Minibinder variants against a Bacteroidota cupin barrel

The starting design was a 63-residue minibinder that lay against its target, a Cupin 2 conserved barrel from Bacteroidota, with its second helix and the loops on either side.

Target sequence: MNENPEIIRNKATGDSIEFIQTDEGTKGRVSEFIMTLSPNSSWAKSPKHFHPFQTETFKVISGELNLNVGKEHLILTPNHNKIIVDKFVLHSFWNDTNKEVKFIAEIYPPRDIEKGIRKTYELADKGKINKRNIPYNPFYSLILMKQFDSYFHYIPWKFQRLVFNFGARIALMFGYK

Starting design: SVLNLSPEERKALFELAVKLGIFDISLDPYYGSDDDPIDDFFEILDYFLLAFFPKYFNPDYKP

Predicted structure:
Amino acid sequence: MNENPEIIRNKATGDSIEFIQTDEGTKGRVSEFIMTLSPNSSWAKSPKHFHPFQTETFKVISGELNLNVGKEHLILTPNHNKIIVDKFVLHSFWNDTNKEVKFIAEIYPPRDIEKGIRKTYELADKGKINKRNIPYNPFYSLILMKQFDSYFHYIPWKFQRLVFNFGARIALMFGYK
Amino acid sequence: SVLNLSPEERKALFELAVKLGIFDISLDPYYGSDDDPIDDFFEILDYFLLAFFPKYFNPDYKP
Repeated sequence: MNENPEIIRNKATGDSIEFIQTDEGTKGRVSEFIMTLSPNSSWAKSPKHFHPFQTETFKVISGELNLNVGKEHLILTPNHNKIIVDKFVLHSFWNDTNKEVKFIAEIYPPRDIEKGIRKTYELADKGKINKRNIPYNPFYSLILMKQFDSYFHYIPWKFQRLVFNFGARIALMFGYK
Repeated sequence: SVLNLSPEERKALFELAVKLGIFDISLDPYYGSDDDPIDDFFEILDYFLLAFFPKYFNPDYKP
């Protein structure tokens, strides 16, 4: 993995990520990156989800970021303090404005988050993912769900984990990486 | 919505999912807030259909 001041661009959504601190560079402590969401980006319109194993933080650099966290809906600007989304807390984020939004995200511990991000952008570069960052191939959907450690509420998360882990293993056996 | 269901059909499908134990509303500590659990259910279902049955439900599908 190359840790230069890397900016990867999602050709399907127009979004980008700049890696600031990496899993490898921090010896597994944190992934820190700047997300730039294009105007009206559908990337952030994923369902509410939570992470059993990670804390995630949001700090807006420019623009306005919509954030669901728990039962609250926040519109974050650079004037807001960092928001901390602890393990199991439901959240989602999106840019529904006509301007770019930039924010710093931290995820700790990283686990597979960087692999998930890089695979998403690789698939987008190859034209194999739609404007909502949903792959056209279900095997990649299983791999990404596992790598993002993301689980829907209302469904027992350990059952979802079994499905995603097993599904990602099957995908690997069929040559998907 | 990915499925074109009437409000009555949406409610019926949601209630069936709860009855079958597929959707357990007790797992959401925020249940009973401003959010409508039926809307949450269909948000998840729509994502599932797009992600796992893209040939049939993802309008941008490319083989």

The binder's first loop gathered around target Tyr154, and its Asp35 formed a salt bridge with target Lys48. Along the helix, binder Asp40 hydrogen-bonded to target His153 and Tyr154, Tyr47 rested on target Pro47, Ile134 and Phe152, and Phe52 met target Pro138, Ser141 and Leu142. The binder's tail wrapped target Tyr136.

All structures here were predicted, and each binding outcome was computed from their interfaces rather than measured. Each variant was compared with the parent sequence, the best design up to that point. Below, residues belong to the binder unless marked as the target's.

With Y47K and D60V, computed binding went down. Lys47 still reached target Pro47 and Phe152 but not Ile134, and Val60 lacked the backbone hydrogen bond to target Tyr136. A charged chain was probably a poor substitute for a ring in the nonpolar patch around position 47.

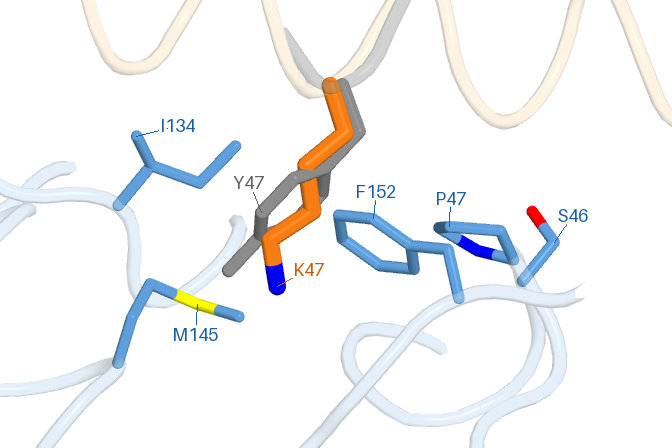
Y47K near target Pro47, Ile134 and Phe152, with the old side chain gray, the new one orange and target residues blue. The close-ups each come from a single predicted structure, whose polar contacts are dashed; some don't hold up in repeat predictions, and the text doesn't count them.

A51Y, F52W and D60Y were predicted to weaken binding greatly. No reliable pose emerged, so the new contacts were unknown. Ala51 had been close enough to target Ser141 for a backbone hydrogen bond, and larger rings there and next door may have crowded the site.

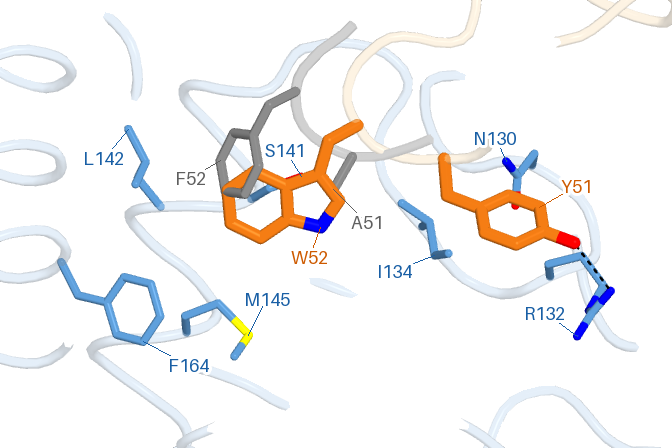
F52W and A51Y with target Ile134, Ser141, Leu142 and Met145.

The variant carrying D28E and L50T was a better predicted binder and became the parent sequence. Glu28 stayed against target His153 and Tyr154, and the smaller Thr50 stayed on target Ile134. Tyr31 picked up target Phe50 while Phe52 left target Pro138, an exchange that did not clearly explain the gain.

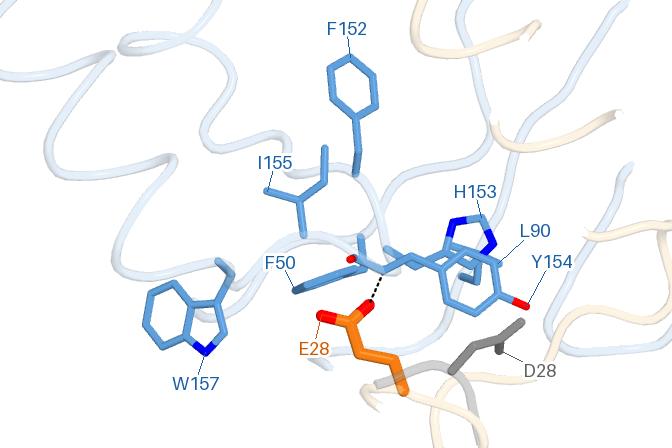
D28E beside target His153 and Tyr154.

D34G, D35S and N58D improved predicted binding, and all were carried forward. Ser35 traded the salt bridge with target Lys48 for a hydrogen bond, and the backbone of Ser33 bonded to the same lysine. Gly34 gave up packing against target Lys71 and may have let the loop settle. Asp58 added a hydrogen bond to target Asn130 while remaining on Tyr136.

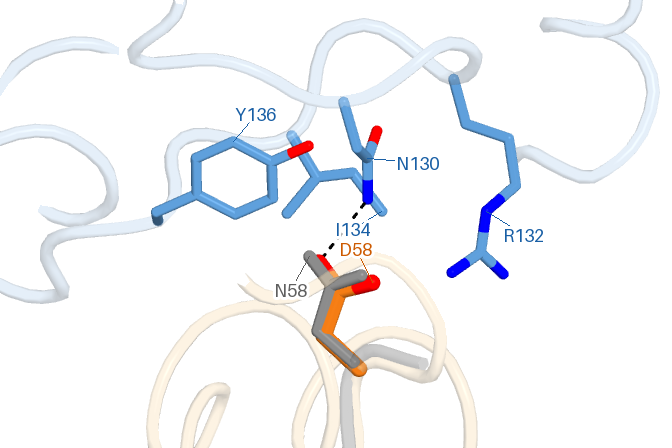
N58D among target Asn130, Arg132 and Tyr136.

Computed binding fell sharply with F23M, E43S and Y47R, and the parent sequence was kept. Met23 and Ser43 retained their partners, target Tyr154 and Pro47 respectively, but Arg47 lost target Met145 and Phe152. As with lysine, a positive charge seemed ill suited to this hydrophobic surface.

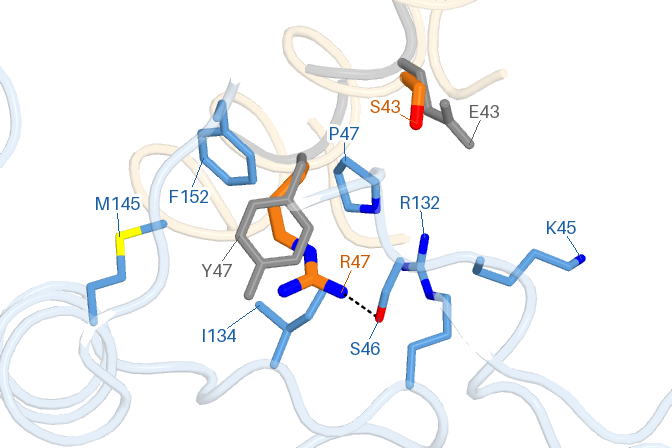
Y47R and E43S with target Ser46, Pro47, Ile134, Met145 and Phe152.

Y31N, D40E and P54V were expected to reduce affinity considerably. Asn31 left target Phe50 for a backbone hydrogen bond with target Lys71. Glu40, longer than aspartate, lost its hold on target His153, and Val54 no longer reached target Pro138. Any of these shifts could have contributed.

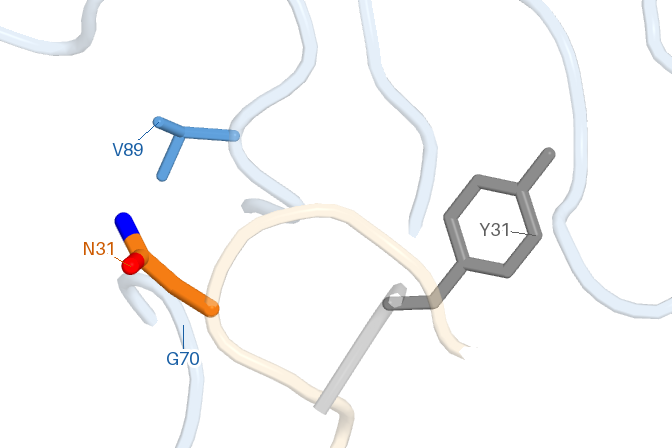
Y31N near target Gly70 and Val89, with the old binder overlaid on the new pose.

I44V with F52G gave a poorer predicted binder. Val44 still met target Phe152, but Gly52 only grazed target Pro138 and left Ser141 and Leu142 uncovered. Glycine offered no side chain and tends to loosen helices, which might also explain why Asp40 slipped from target His153.

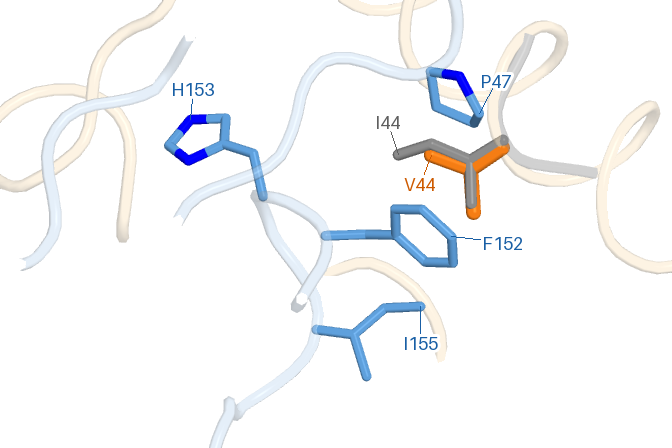
I44V with target Pro47, Phe152, His153 and Ile155.

After T50L and P54D, predicted binding was much reduced. Leu50 moved from target Ile134 to Arg132, and Asp54 exchanged packing on target Tyr136 and Pro138 for a hydrogen bond to Asn130. Ala51 and Phe52 both lost target Ser141. Since the starting design had accommodated leucine at 50, the loss of proline was the likelier cause.

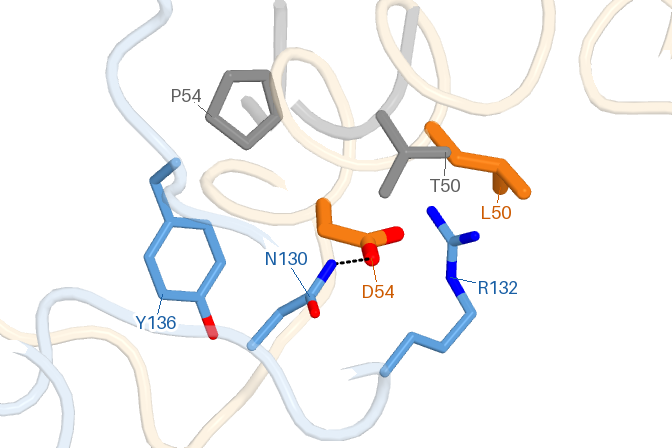
P54D and T50L near target Asn130, Arg132 and Tyr136, with the old binder overlaid on the new pose.

D40R, F52L and D60L were predicted to weaken binding. Arg40 lost target His153 and brought a positive charge close to target Lys48, which presumably repelled it. Leu52 covered target Leu142 and Met145 but not Pro138 or Ser141. New packing by Leu60 along target Asn130, Lys131 and Arg132 apparently did not compensate.

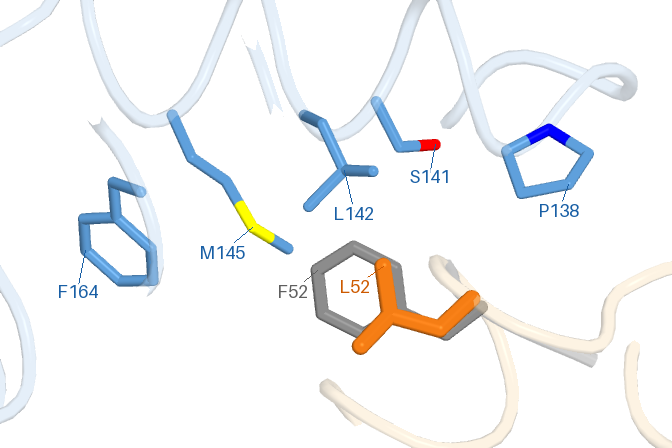
F52L with target Pro138, Ser141, Leu142 and Met145.

Y31K and P59K left predicted binding essentially unchanged, so neither was adopted here. Lys31 gave up target Phe50 and only brushed Lys71, but Tyr30 took over the vacated contact, perhaps offsetting the loss. Position 59 had no lasting contact with either side chain.

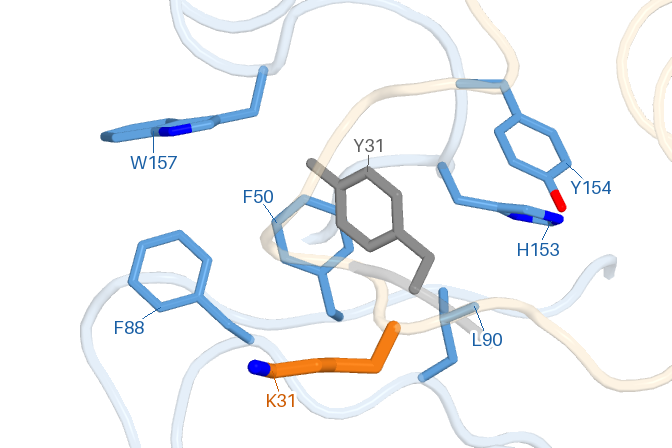
Y31K with target Phe50, Phe88, Leu90 and Tyr154.

Computed binding went down steeply with G34M, T50A and Y61R. Met34 leaned on target Lys71, and neighboring Ser33 lost its backbone bond to target Lys48. Ala50 still touched target Ile134. Arg61, unlike the tyrosine, did not hold target Tyr136, and Asp58 left that ring too, suggesting a loosened tail.

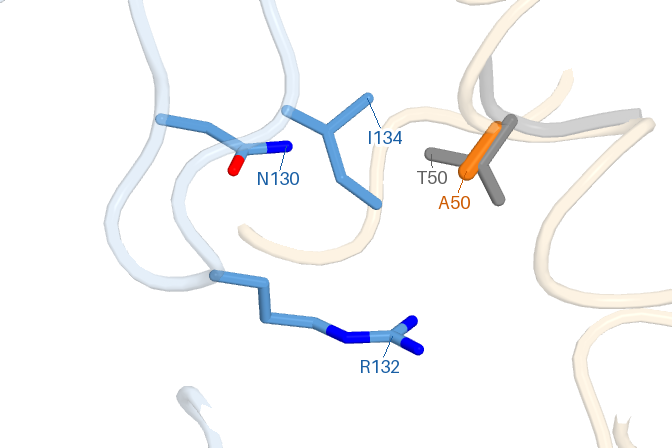
T50A near target Asn130, Arg132 and Ile134.

Y31K, D36P and Y47F were expected to enhance affinity, and this variant became the parent sequence. Phe47 kept the tyrosine's contacts with target Pro47, Ile134, Met145 and Phe152, so the hydroxyl appeared dispensable. Lys31 now packed against target Val89 and made a backbone hydrogen bond with Lys71. Pro36 had no steady partner but may have shaped the loop, as Pro37 reached target Tyr154 and both Ser33 and Glu43 gained hydrogen bonds to target Lys48.

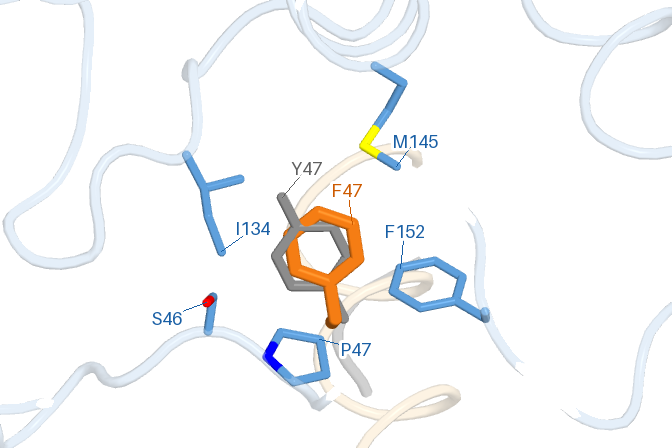
Y47F with target Pro47, Ile134, Met145 and Phe152.

A far poorer predicted binder resulted from F23M and P29V. Met23 remained on target Tyr154, but Val29 abandoned target Leu90, His153 and Tyr154 for Phe88. Tyr30 swung away from target Phe88 and Val89, and Lys31 lost its backbone bond. The rigid proline had probably helped keep this loop in register.

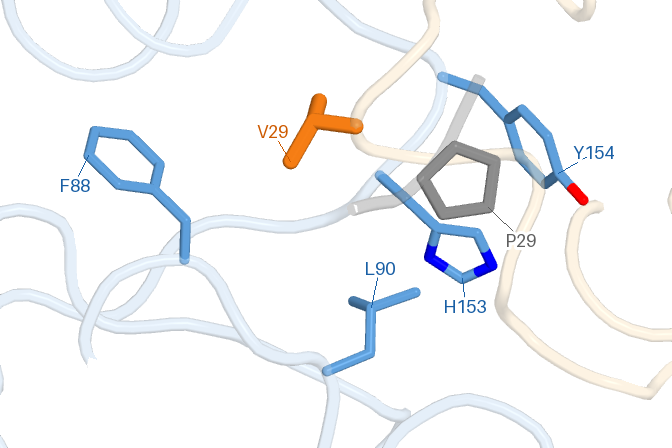
P29V among target Phe88, Leu90, His153 and Tyr154.

With I22Y, G32T and D40Y, predicted binding dropped substantially. Positions 22 and 32 stayed at the fringe of the interface. Tyr40 made hydrogen bonds and packing contacts around target Lys48 and His153, but at the cost of the aspartate's salt bridge with Lys48. Pro29 was dislodged from target Leu90, His153 and Tyr154, possibly by the added bulk.

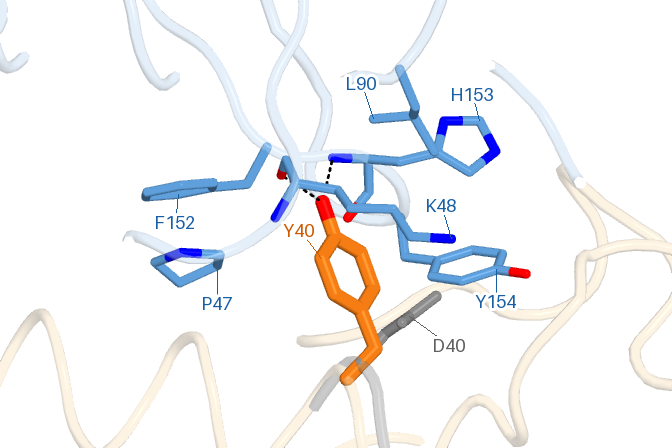
D40Y with target Lys48, Leu90, His153 and Tyr154.

S35E and K62M were predicted to weaken binding markedly. Met62 lay on target Tyr136 as the lysine had. Glu35, despite its complementary charge, lost the serine's hydrogen bond to target Lys48, and Tyr30 and Lys31 lost contacts nearby. A long side chain may not have fitted this turn.

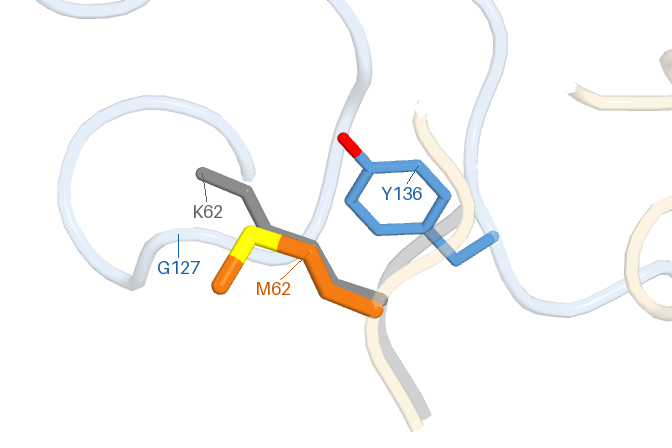
K62M near target Gly127 and Tyr136.

The replacements F23Y, D40L and A51F sent computed binding far down. Tyr23 stayed on target Tyr154, while Leu40 could touch target Lys48 but not pair with its charge. Phe51 spread across target Ile134, Pro135, Ser141, Leu144 and Met145, yet Phe47 lost target Ile134 and Phe52 lost target Pro138. The new ring seemed to gain its place at its neighbors' expense.

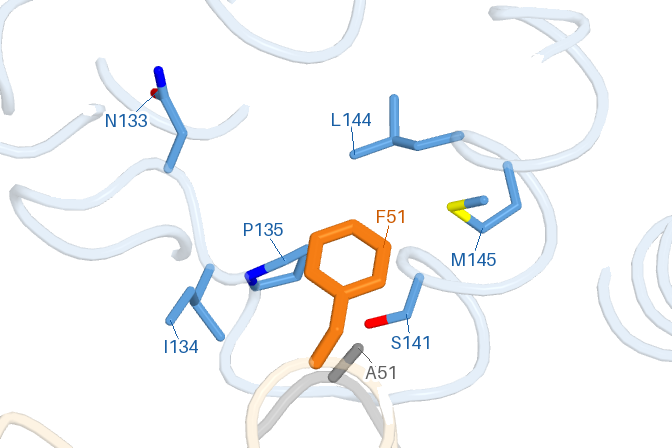
A51F with target Ile134, Pro135, Ser141, Leu144 and Met145.

Predicted binding held about level with E28D, G34S and F52L, and the parent sequence stayed. Asp28 gained a backbone hydrogen bond to target His153, Ser34 bonded to target Asn68 and Gly70, and Glu43 formed a salt bridge with target Lys48. These gains may have balanced Ser33 releasing that lysine and Leu52 keeping only target Leu142.

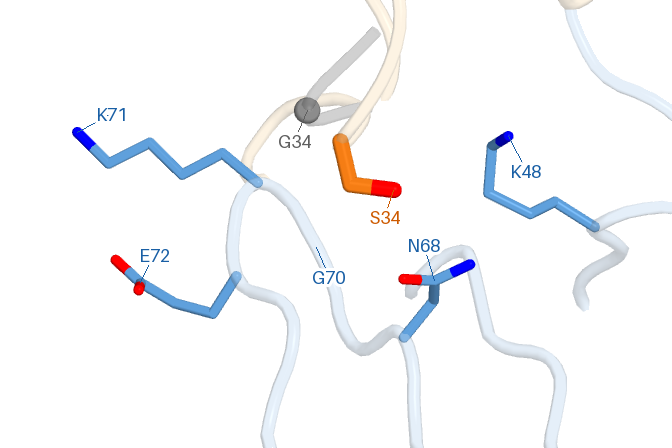
G34S with target Lys48, Asn68, Gly70 and Lys71.

The best design overall carried D28E, Y31K, D34G, D35S, D36P, Y47F, L50T and N58D. It was a far better predicted binder than the start, with a confidently modelled interface.

Final design: SVLNLSPEERKALFELAVKLGIFDISLEPYKGSGSPPIDDFFEILDFFLTAFFPKYFDPDYKP

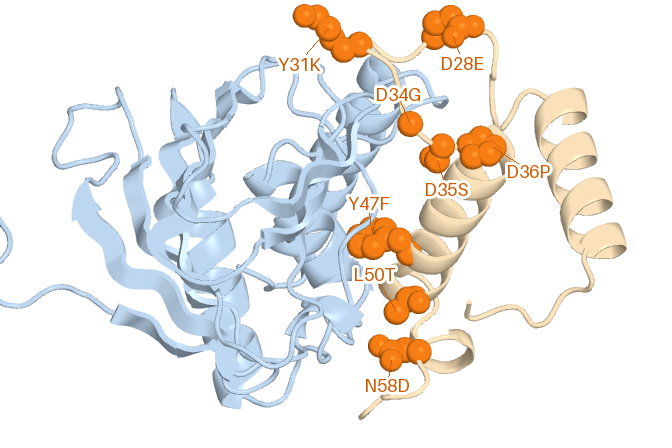
The final complex, with the target pale blue, the binder pale orange and side chains that differ from the start as orange spheres.

Because replacements always came in groups, the preferences at single positions were inferences. The predictions favored an aromatic ring at 47, over target Pro47, Ile134, Met145 and Phe152, with Ile44 alongside and a small residue at 51 next to target Ser141. Phenylalanine at 52 covered target Pro138, Ser141 and Leu142, though leucine could be tolerated. Around target Lys48 they favored aspartate at 40 and short polar side chains such as Ser33 and Ser35. Phe23 and Pro29 held target Tyr154, while Pro54, Asp58 and Tyr61 held target Tyr136.

The features to avoid, by the same predictions, were positive charge at 40 or 47, large rings at 51, long side chains at 34 or 35, glycine at 52, and loss of the proline at 29 or 54. Every variant that replaced Phe23, Asp40 or Asp60 was a poorer predicted binder, even when the new side chain touched more of the target.